# Annotated Walk-Through: Tuning an Antibody Fv Against a Streptomyces CdiI Immunity Protein Domain-Containing Protein

The target is a CdiI immunity protein domain-containing protein from Streptomyces.

Target sequence: MAENVQADPRFRNFFRAYLDLERGYENTGHLRRTLWSFRESYVALIRSGFEQIMSDGDFGIAEYERLTDIEFPDRETLHAYLRDMYDYLFGDAPEQPMPPG

Starting antibody Fv, with VH and VL each numbered sequentially along the chain shown: VH: EVQLQESGPSLVKPSQTLSLTCSVTGDSITDLFWSWIRKFPGNKLEYMGYILSPESIYYHPSLKSRISITRDTSKNQYYLQLNSVTTEDTATYYCARGISSYWGQGTSVTVSS VL: DIVLTQSPATLSVTPGDSVSLSCRASQSVFFNLHWYQQKSHESPRLLIKYIDTLMSGIPSRFSGSGSGTDFTLSINSVETEDFGMYFCQQSSSFQITFGGGTKLEIK

Computed backbone of the complex, before any changes:
Amino acid sequence: MAENVQADPRFRNFFRAYLDLERGYENTGHLRRTLWSFRESYVALIRSGFEQIMSDGDFGIAEYERLTDIEFPDRETLHAYLRDMYDYLFGDAPEQPMPPG
Amino acid sequence: EVQLQESGPSLVKPSQTLSLTCSVTGDSITDLFWSWIRKFPGNKLEYMGYILSPESIYYHPSLKSRISITRDTSKNQYYLQLNSVTTEDTATYYCARGISSYWGQGTSVTVSS
Amino acid sequence: DIVLTQSPATLSVTPGDSVSLSCRASQSVFFNLHWYQQKSHESPRLLIKYIDTLMSGIPSRFSGSGSGTDFTLSINSVETEDFGMYFCQQSSSFQITFGGGTKLEIK
């Protein structure tokens, strides 16, 4: 079985530190650069964690709300947001996506 | 409208350094990945690397000992430097916005005596 | 290194045919598989990102599917403007690699 990165405290703390209710609605334009200022091993952990939760059918809106205090209306909206965030952090999207509301 | 334009020599001698410039208009090169990619004769593509910031640069492992990607945000340009070239470095070189979502026109570089 | 193997190397079709192009990865790339088109004398163009997300301006006759190691680009009812090279690309590792390409040609 692959390592369970989505349960790793460092991965979960990324959400608490940068994407929770207090900060998830702030678009400072700096989160991609902030993540990439950490060691390569941490960046790889965050990348792997996103890949795992987006592939895992068990990660849903209740779990996300426990991490972030942000309520999503459904899994489809949450997964679209997470894919856009992945594309921002690791891909070609120029701007950080915003949670609903 | 975003435009990317590669510039530099079309002919470089073996053992020399290939230096290319990507000039970007219509978008700032800060806070996004900016890439170099090349296409060999025979249509083989190789992702060479990208720059996000001076501290966050990716290089393809096969090139890591001789490649450098840098930028000058005041000129909105970023650069490729490839040292110790051989004829195997003959290719069309592209700069690209992001990882590879939008490509420049490309510039043909021949490495030959 | 993650190797992407595209097949067939050349696919000869008549306009109106529907075709599928294969890309197979040597190990799982999750959803990090993208498709590009390159016509003669043009730069590559991103068609589809993340397996199945069609880029703005790309005709709906293009679609992507697959997961893990086995991916497909489908073109429903090929048009004359579709002939050219098609490449898959993966970005799931610290390395970013391309497949060898499939040439789609008229016959």

Every structure and every change in binding described here was computed by a model that judges predicted interfaces; nothing was measured.

## Trial 1: VH p.Phe33Trp

Swapping in p.Phe33Trp, in the first heavy-chain loop (CDR-H1), was predicted to leave the binder a weaker binder of the target, so the starting design remained the running best. VH Phe33 had packed against target Arg32, Trp36 and Phe90. VH Trp33 kept only the contact with Trp36. Both side chains are aromatic, so the likelier problem is size: the larger ring system may not fit the space that phenylalanine filled.

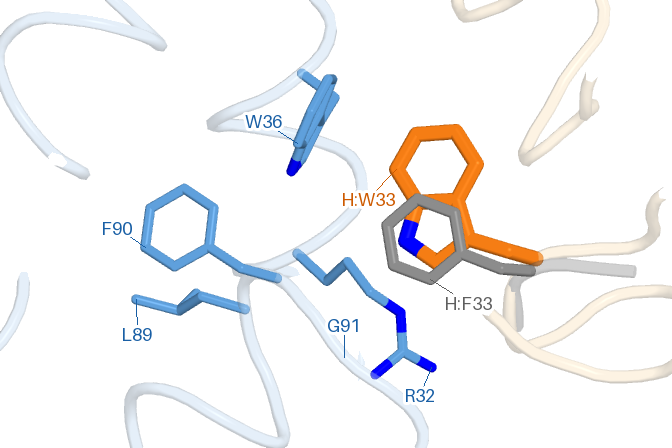
VH p.Phe33Trp beside target residues Arg32, Trp36 and Phe90, with the old side chain in gray, the new one in orange and the target in blue. In every panel, a dashed line is a polar contact in that particular model; the text goes by what most predictions agree on, which may be fewer bonds.

## Trial 2: VH p.Leu32Phe

Engagement of the target by the p.Leu32Phe variant, also altered in CDR-H1, was predicted to wane, and the mutation was not kept. VH Leu32 had made only slight contact with target Arg32, Asp92, Ala93 and Pro94, whereas VH Phe32 packed firmly on all four. VH Arg97 also gained a hydrogen bond to the backbone of Asp92. In exchange, VH Phe33 and VH Leu52 lost their packing on Arg32, and the VH Ser56 side chain lost its hydrogen bond to the backbone of Trp36. The bulkier residue possibly improved its own contacts at its neighbors' expense.

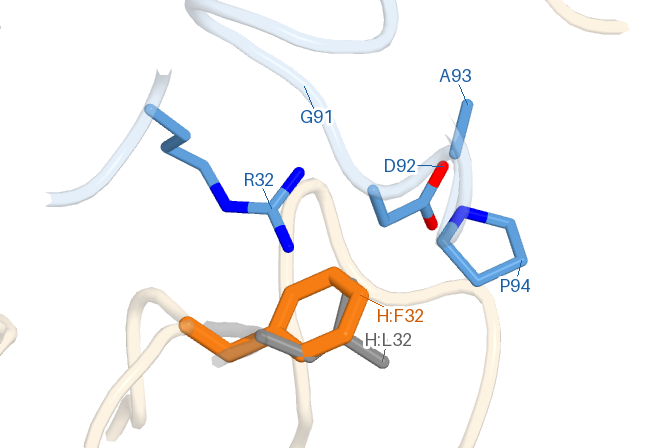
VH p.Leu32Phe beside target residues Arg32, Asp92, Ala93 and Pro94.

## Trial 3: VL p.Tyr50Leu

Once p.Tyr50Leu was made in CDR-L2, the binder was expected to grip the target more loosely than the running best did, and the mutation was dropped. VL Tyr50 had packed on target Arg83, Tyr86 and Asp87 and formed a hydrogen bond with Asp87. VL Leu50 still packed on all three, and its backbone bonded to Arg83, but the bond to Asp87 was gone. Leucine has no polar group in its side chain to replace it, which may account for the loss. Contacts also shifted elsewhere: VH Phe33 exchanged Phe90 for Gly91, VL Phe31 exchanged Glu51 for Ser55, the VH Ser100 backbone gained a bond to Asp92, and VH Ser56 lost its bond to the Trp36 backbone.

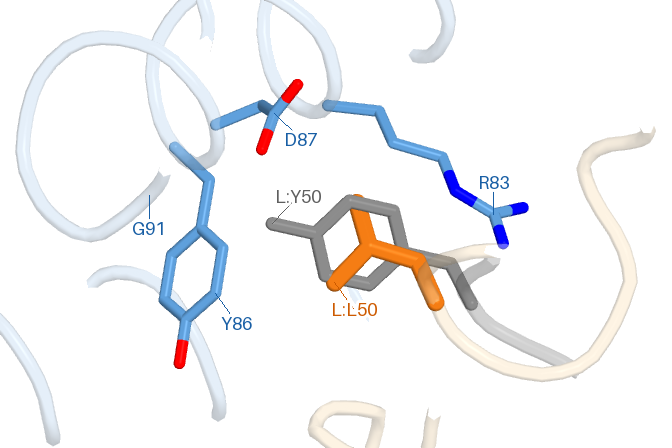
VL p.Tyr50Leu beside target residues Arg83, Tyr86 and Asp87.

## Trial 4: VH p.Phe33Thr

In terms of binding the target, p.Phe33Thr in CDR-H1 presumably made the binder far inferior to the running best, according to the predictions, and it was set aside. VH Phe33 had packed on target Arg32, Trp36 and Phe90. For VH Thr33 the model could not settle on a dependable arrangement, so there are no new contacts to interpret. Threonine is smaller, more polar and not aromatic, and so is probably a poor substitute beside Trp36 and Phe90.

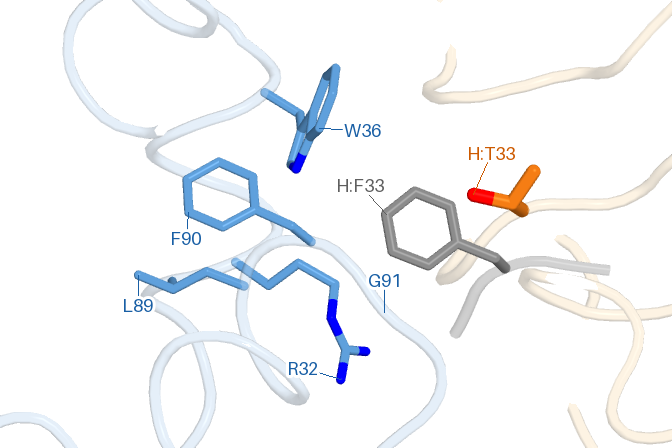
VH p.Phe33Thr beside target residues Arg32, Trp36 and Phe90.

## Trial 5: VH p.Ser101Asp

Tagged p.Ser101Asp, in CDR-H3, the binder was now predicted to bind the target far less readily, and the running best did not change. VH Ser101 had packed on target Asp92, and its backbone had formed a hydrogen bond with the same residue. With VH Asp101 in place, no trustworthy arrangement emerged from the model. A plausible reason is charge: the mutation sets a second negative side chain close to Asp92, and like charges repel.

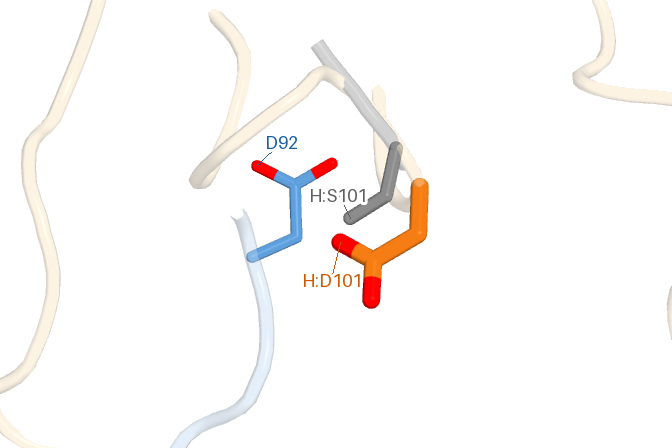
VH p.Ser101Asp beside target residue Asp92, with the variant laid onto the earlier design's pose.

## Trial 6: VL p.Asn32Thr

Against the target, p.Asn32Thr in CDR-L1 made for a better binder by prediction, and it was carried forward into a new running best. VL Asn32 had formed hydrogen bonds with target Glu51 and Tyr86 and had packed on Tyr86. VL Thr32 gave up both bonds and packed on Glu51 and Tyr86 instead, while nearby VL Phe30 gained packing on Gln52. A count of hydrogen bonds alone would have missed this result. Perhaps the less polar threonine pays a smaller price for being buried here.

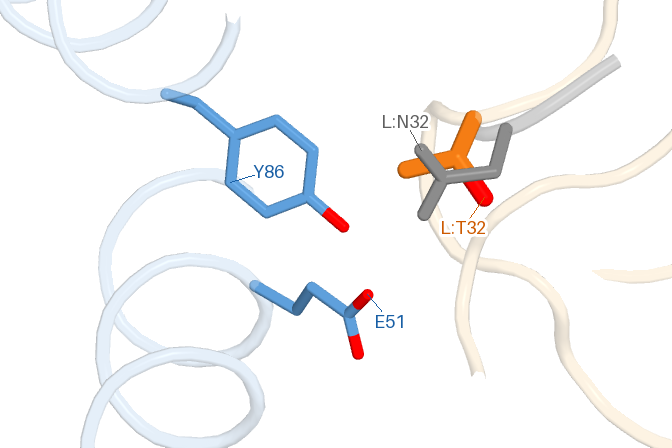
VL p.Asn32Thr beside target residues Glu51 and Tyr86.

## Trial 7: VL p.Ser93Tyr

Swapping in p.Ser93Tyr, in CDR-L3, was predicted to leave the binder a weaker binder of the target, and the running best kept its serine. VL Ser93 had made only light contact with target Arg47. VL Tyr93 gained a backbone hydrogen bond to Arg47, and VH Leu32 gained packing on Asp92, but the VH Thr30 backbone lost its bond to Arg33. These contacts do not clearly explain the decline; the much larger side chain may simply have been hard to accommodate.

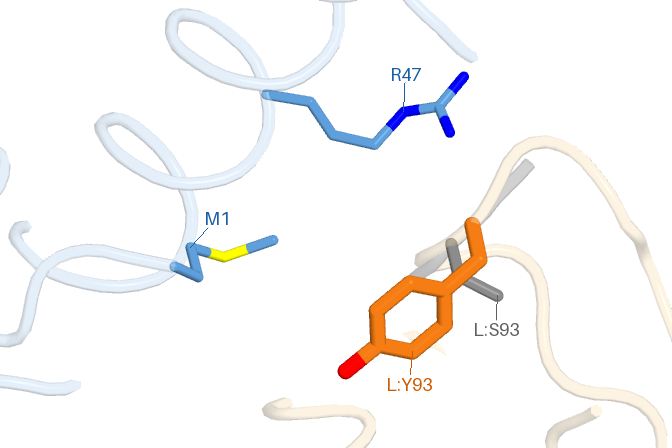
VL p.Ser93Tyr beside target residues Met1 and Arg47.

## Trial 8: VL p.Thr32Tyr

Engagement of the target by the p.Thr32Tyr variant was predicted to wane severely, so the threonine gained in Trial 6 stayed in CDR-L1. VL Thr32 had packed on target Glu51 and Tyr86. With VL Tyr32, the model gave no pose that could be relied on. Tyrosine is far larger than threonine, and crowding against Glu51 and Tyr86 is a reasonable suspicion, though no contacts are available to confirm it.

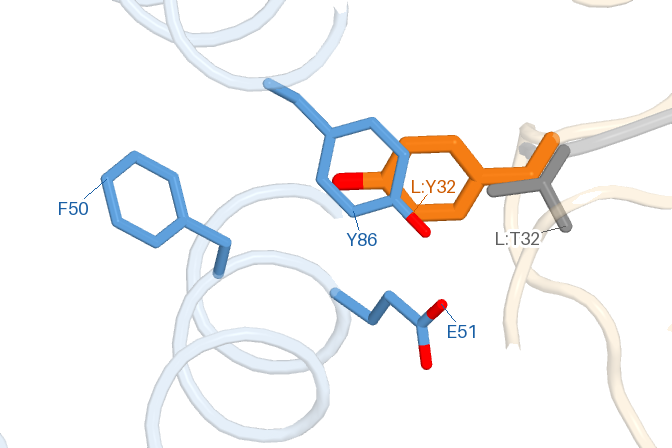
VL p.Thr32Tyr beside target residues Phe50, Glu51 and Tyr86, with the variant laid onto the earlier design's pose.

## Trial 9: VH p.Tyr58Asn

Once p.Tyr58Asn was made in CDR-H2, the binder was expected to grip the target about as tightly as the running best did, and the mutation was not carried forward. Neither VH Tyr58 nor VH Asn58 held any lasting contact with the target. The one recorded change lay elsewhere: the VH Asp31 backbone lost its hydrogen bond to target Arg32. A side chain that does not touch the target can probably change its size and character here at little cost.

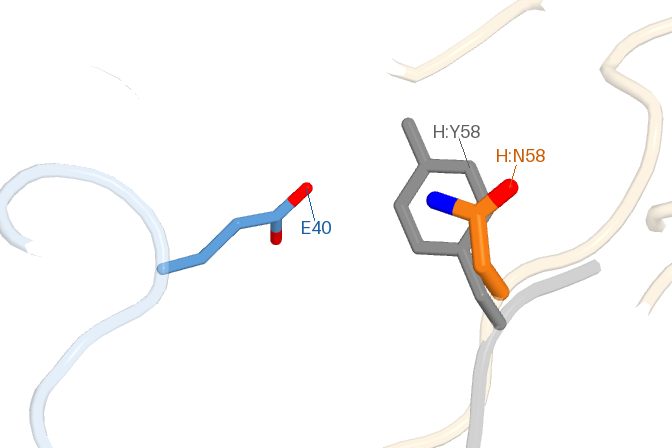
VH p.Tyr58Asn, with target residue Glu40 drawn nearby.

## Trial 10: VH p.Phe33Val

In terms of binding the target, p.Phe33Val presumably made the binder inferior to the running best, as the model saw it, and CDR-H1 kept its phenylalanine. VH Phe33 had packed on target Arg32, Trp36 and Phe90; VH Val33 held no steady contact at all. The VH Thr30 backbone also lost its bond to Arg33, VH Leu52 lost its packing on Arg32, and VH Arg71 no longer sat near the like-charged Arg33. Valine is nonpolar, as phenylalanine is, but it is probably too small to reach the same surface.

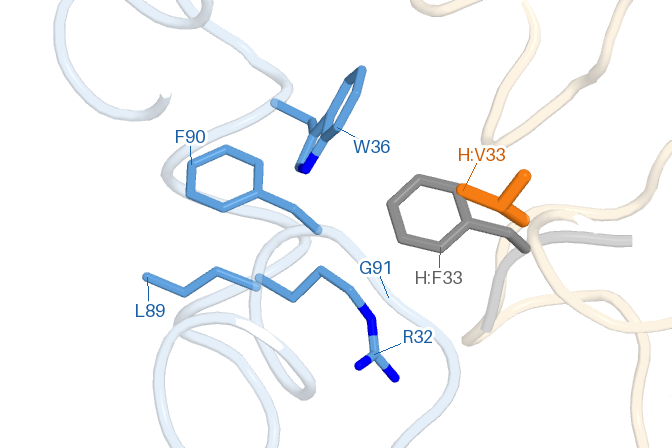
VH p.Phe33Val beside target residues Arg32, Trp36 and Phe90.

## Trial 11: VL p.Ser92Ala

Tagged p.Ser92Ala, in CDR-L3, the binder was now predicted to bind the target as before, and the running best retained its serine. VL Ser92 had brushed against target Arg47, Glu51 and Tyr86, and VL Ala92 did the same. The mutation removes a hydroxyl group that had formed no recorded hydrogen bond with the target, which likely explains why so little changed.

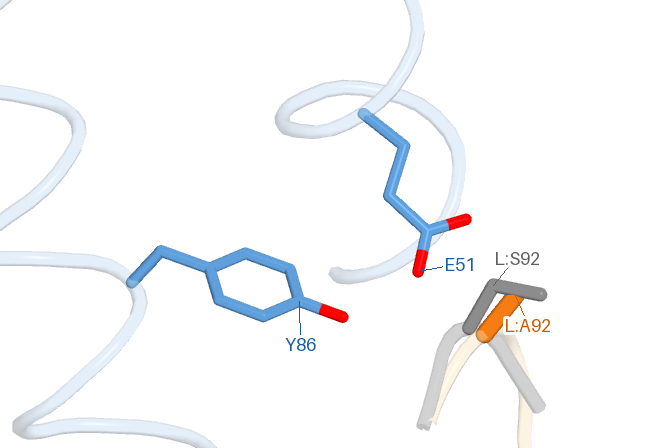
VL p.Ser92Ala beside target residues Glu51 and Tyr86.

## Trial 12: VH p.Phe33Glu

Against the target, p.Phe33Glu in CDR-H1 made for a much worse binder by prediction, and it was rejected. VH Phe33 had packed on target Arg32, Trp36 and Phe90, while VH Glu33 kept only a faint contact with Phe90. The damage extended to neighbors: the VH Asp31 backbone lost its bond to Arg32, VH Tyr50 its packing on Trp36, and VH Leu52 its packing on Arg32. A negative charge is likely a poor match for the aromatic surfaces of Trp36 and Phe90, even with Arg32 close by.

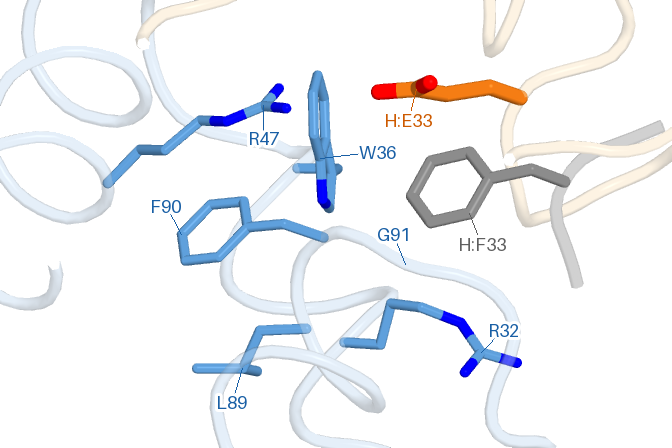
VH p.Phe33Glu beside target residues Arg32, Trp36 and Phe90.

## Trial 13: VL p.Phe94Leu

Swapping in p.Phe94Leu, in CDR-L3, was predicted to leave an equally good binder of the target, and the phenylalanine stayed in the running best. VL Phe94 had packed on target Trp36, Glu40, Val43, Ala44 and Arg47. VL Leu94 held none of these contacts steadily, and the VH Thr30 backbone lost its bond to Arg33. That so much packing could vanish without a predicted penalty suggests it contributed little to binding.

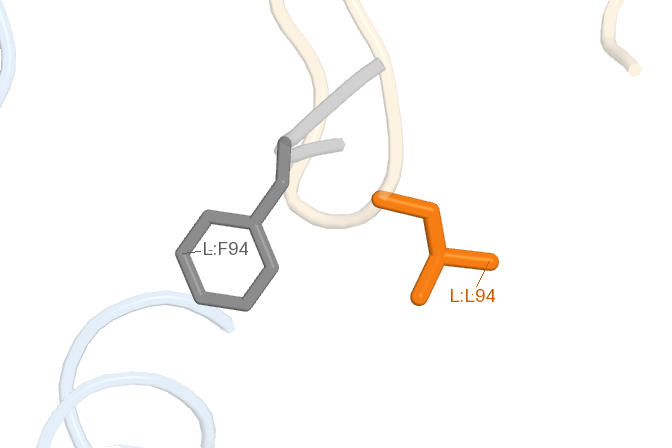
VL p.Phe94Leu, with the old binder laid onto the new pose and no target residue close enough to be drawn.

## Trial 14: VL p.Phe94Asn

Engagement of the target by the p.Phe94Asn variant was predicted to intensify, and the mutation entered the running best. As before, VL Phe94 had packed on target Trp36, Glu40, Val43, Ala44 and Arg47, and VL Asn94 made no steady contact in its place. The VH Thr30 backbone lost its bond to Arg33, VH Tyr50 lost its packing on Trp36, and VH Arg71 moved away from the like-charged Arg33. The contacts do not account for the improvement. One possibility is that a polar side chain sits more comfortably than a greasy one near the charged Glu40 and Arg47.

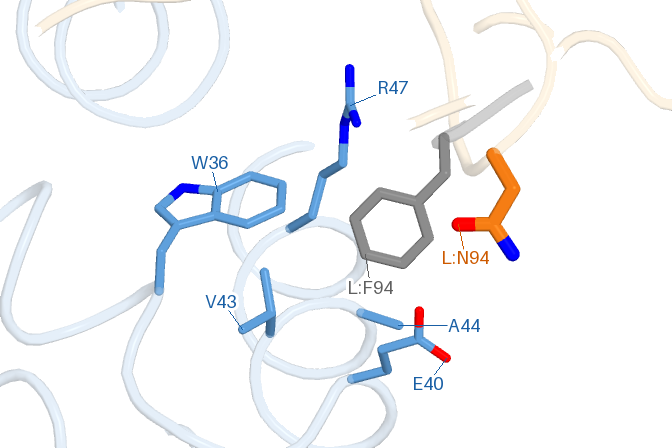
VL p.Phe94Asn beside target residues Trp36, Glu40, Val43, Ala44 and Arg47.

## Trial 15: VH p.Tyr50Phe

Once p.Tyr50Phe was made in CDR-H2, the binder was expected to grip the target more tightly than the running best did, and the mutation was carried forward. VH Tyr50 had been left with only marginal contact with target Trp36; VH Phe50 packed firmly on it. The backbones of VL Ser91 and VL Ser92 also gained hydrogen bonds, to Tyr86 and Arg47 respectively. Losing the hydroxyl keeps the aromatic ring but makes it less polar, which probably suits a position facing tryptophan.

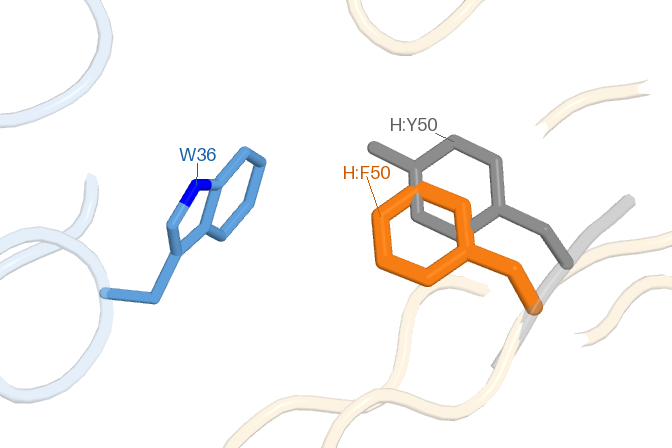
VH p.Tyr50Phe beside target residue Trp36.

## Trial 16: VL p.Ser93Gln

In terms of binding the target, p.Ser93Gln in CDR-L3 presumably made the binder inferior to the running best, on the model's evidence, and serine was kept again. VL Ser93 had touched target Arg47 only lightly. The VL Gln93 backbone bonded to Glu51, and VL Ser92 gained a hydrogen bond to Glu51 as well. Against that, the backbone bonds from VL Ser91 to Tyr86 and from VL Ser92 to Arg47 disappeared. As with tyrosine in Trial 7, a larger side chain may have disturbed a loop that works best with a small one.

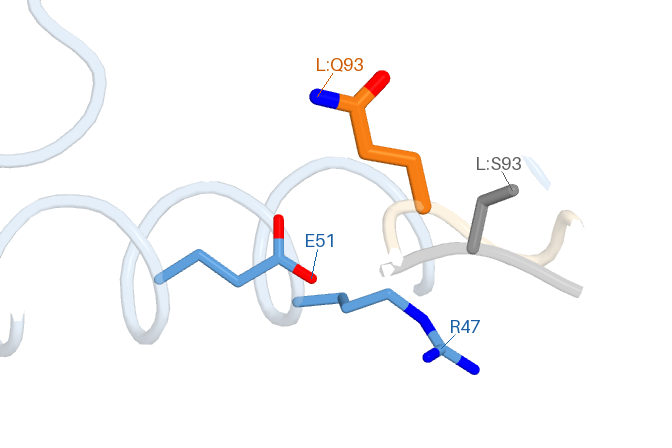
VL p.Ser93Gln beside target residues Arg47 and Glu51.

## Trial 17: VH p.Gly98Ala

Tagged p.Gly98Ala, in CDR-H3, the binder was now predicted to bind the target as before, and glycine stayed in the running best. VH Gly98 had made slight contact with target Asp92, and VH Ala98 packed on it more fully. The extra contact brought no predicted gain, perhaps because a single methyl group offers little to a charged residue.

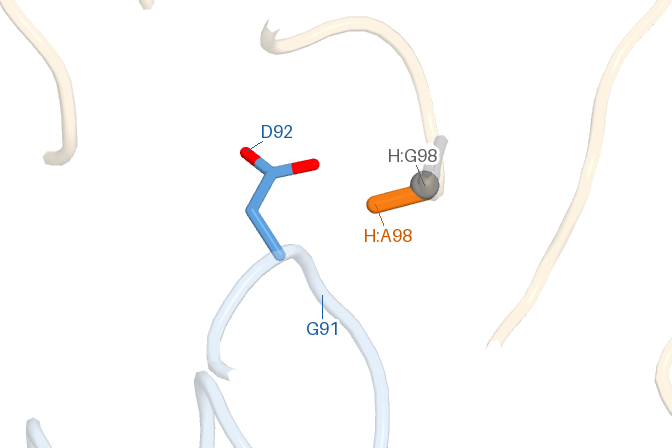
VH p.Gly98Ala beside target residues Gly91 and Asp92.

## Trial 18: VH p.Phe33Tyr

Against the target, p.Phe33Tyr in CDR-H1 made for a much worse binder by prediction, and the running best kept its phenylalanine. VH Phe33 had packed on target Arg32, Trp36, Leu89 and Phe90. VH Tyr33 packed on Arg32, Trp36, Phe90 and Gly91, and its side chain added hydrogen bonds to Trp36 and to the backbone of Leu89. VH Ser101 also gained a hydrogen bond to Asp92. On contacts alone this looks like an improvement, so they do not explain the outcome. The added hydroxyl may be costly to bury in a largely nonpolar spot.

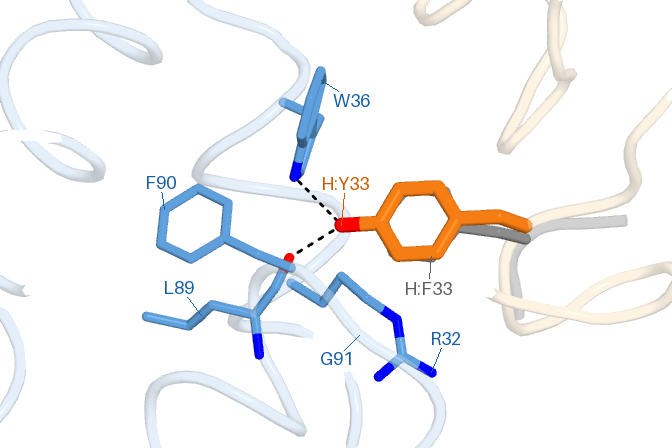
VH p.Phe33Tyr beside target residues Arg32, Trp36, Leu89 and Phe90.

## The final design

The overall best was the design from Trial 15, which carries VL p.Asn32Thr, VL p.Phe94Asn and VH p.Tyr50Phe. It was predicted to bind far better than the starting design.

Final design: VH: EVQLQESGPSLVKPSQTLSLTCSVTGDSITDLFWSWIRKFPGNKLEYMGFILSPESIYYHPSLKSRISITRDTSKNQYYLQLNSVTTEDTATYYCARGISSYWGQGTSVTVSS VL: DIVLTQSPATLSVTPGDSVSLSCRASQSVFFTLHWYQQKSHESPRLLIKYIDTLMSGIPSRFSGSGSGTDFTLSINSVETEDFGMYFCQQSSSNQITFGGGTKLEIK

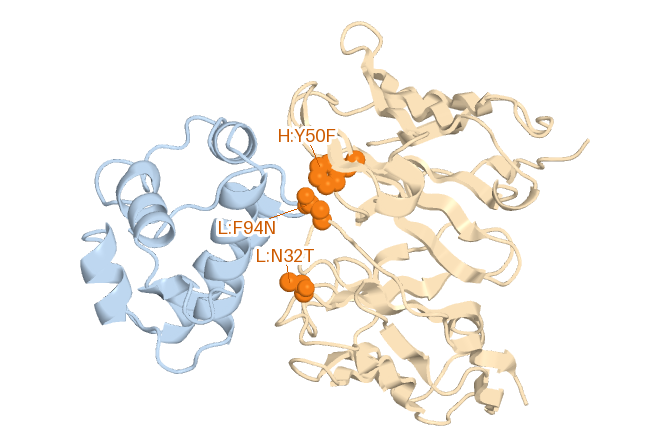
The whole final complex, with the target in pale blue, the binder in pale orange and the side chains that differ from the start shown as orange spheres.

## What this target wants from a binder

The predictions favor a nonpolar, aromatic center on the heavy chain, facing target Trp36. VH position 33 is the most demanding site tested. Phenylalanine outdid all five replacements: tryptophan and valine were predicted to be worse, while threonine, glutamate and tyrosine were much worse. The site seems to want a side chain of phenylalanine's size with no polar group. At VH position 50, phenylalanine was favored over tyrosine, again pointing to a plain aromatic ring near Trp36.

Around that center, charge deserves attention. In the final model, VH Asp31 forms a salt bridge with target Arg33, VL Asp52 with Arg83, and VL Lys49 with Asp87. None of these three was mutated, so their importance is inferred from the model alone. Near target Asp92, the predictions warn against adding negative charge at VH position 101. VL Tyr50, which both packs and hydrogen-bonds, was preferred to leucine.

The light-chain loops favor restraint. VL position 32 did best with threonine, ahead of asparagine and far ahead of tyrosine. VL position 93 favored serine over tyrosine and glutamine. VL position 94 did not need its phenylalanine: leucine did equally well and asparagine did better. In the final model, VL Asn94 packs on Trp36 and hydrogen-bonds to Arg47, although neither contact was steady when the mutation was first made.

Finally, more contacts did not reliably mean better predicted binding. VH p.Leu32Phe and VH p.Phe33Tyr both gained contacts at the mutated residue and fared worse, while VL p.Phe94Asn lost them and fared better. The predictions favor protecting VH Phe33, keeping small side chains at VL positions 32 and 93, and judging each mutation by its effect on the whole interface.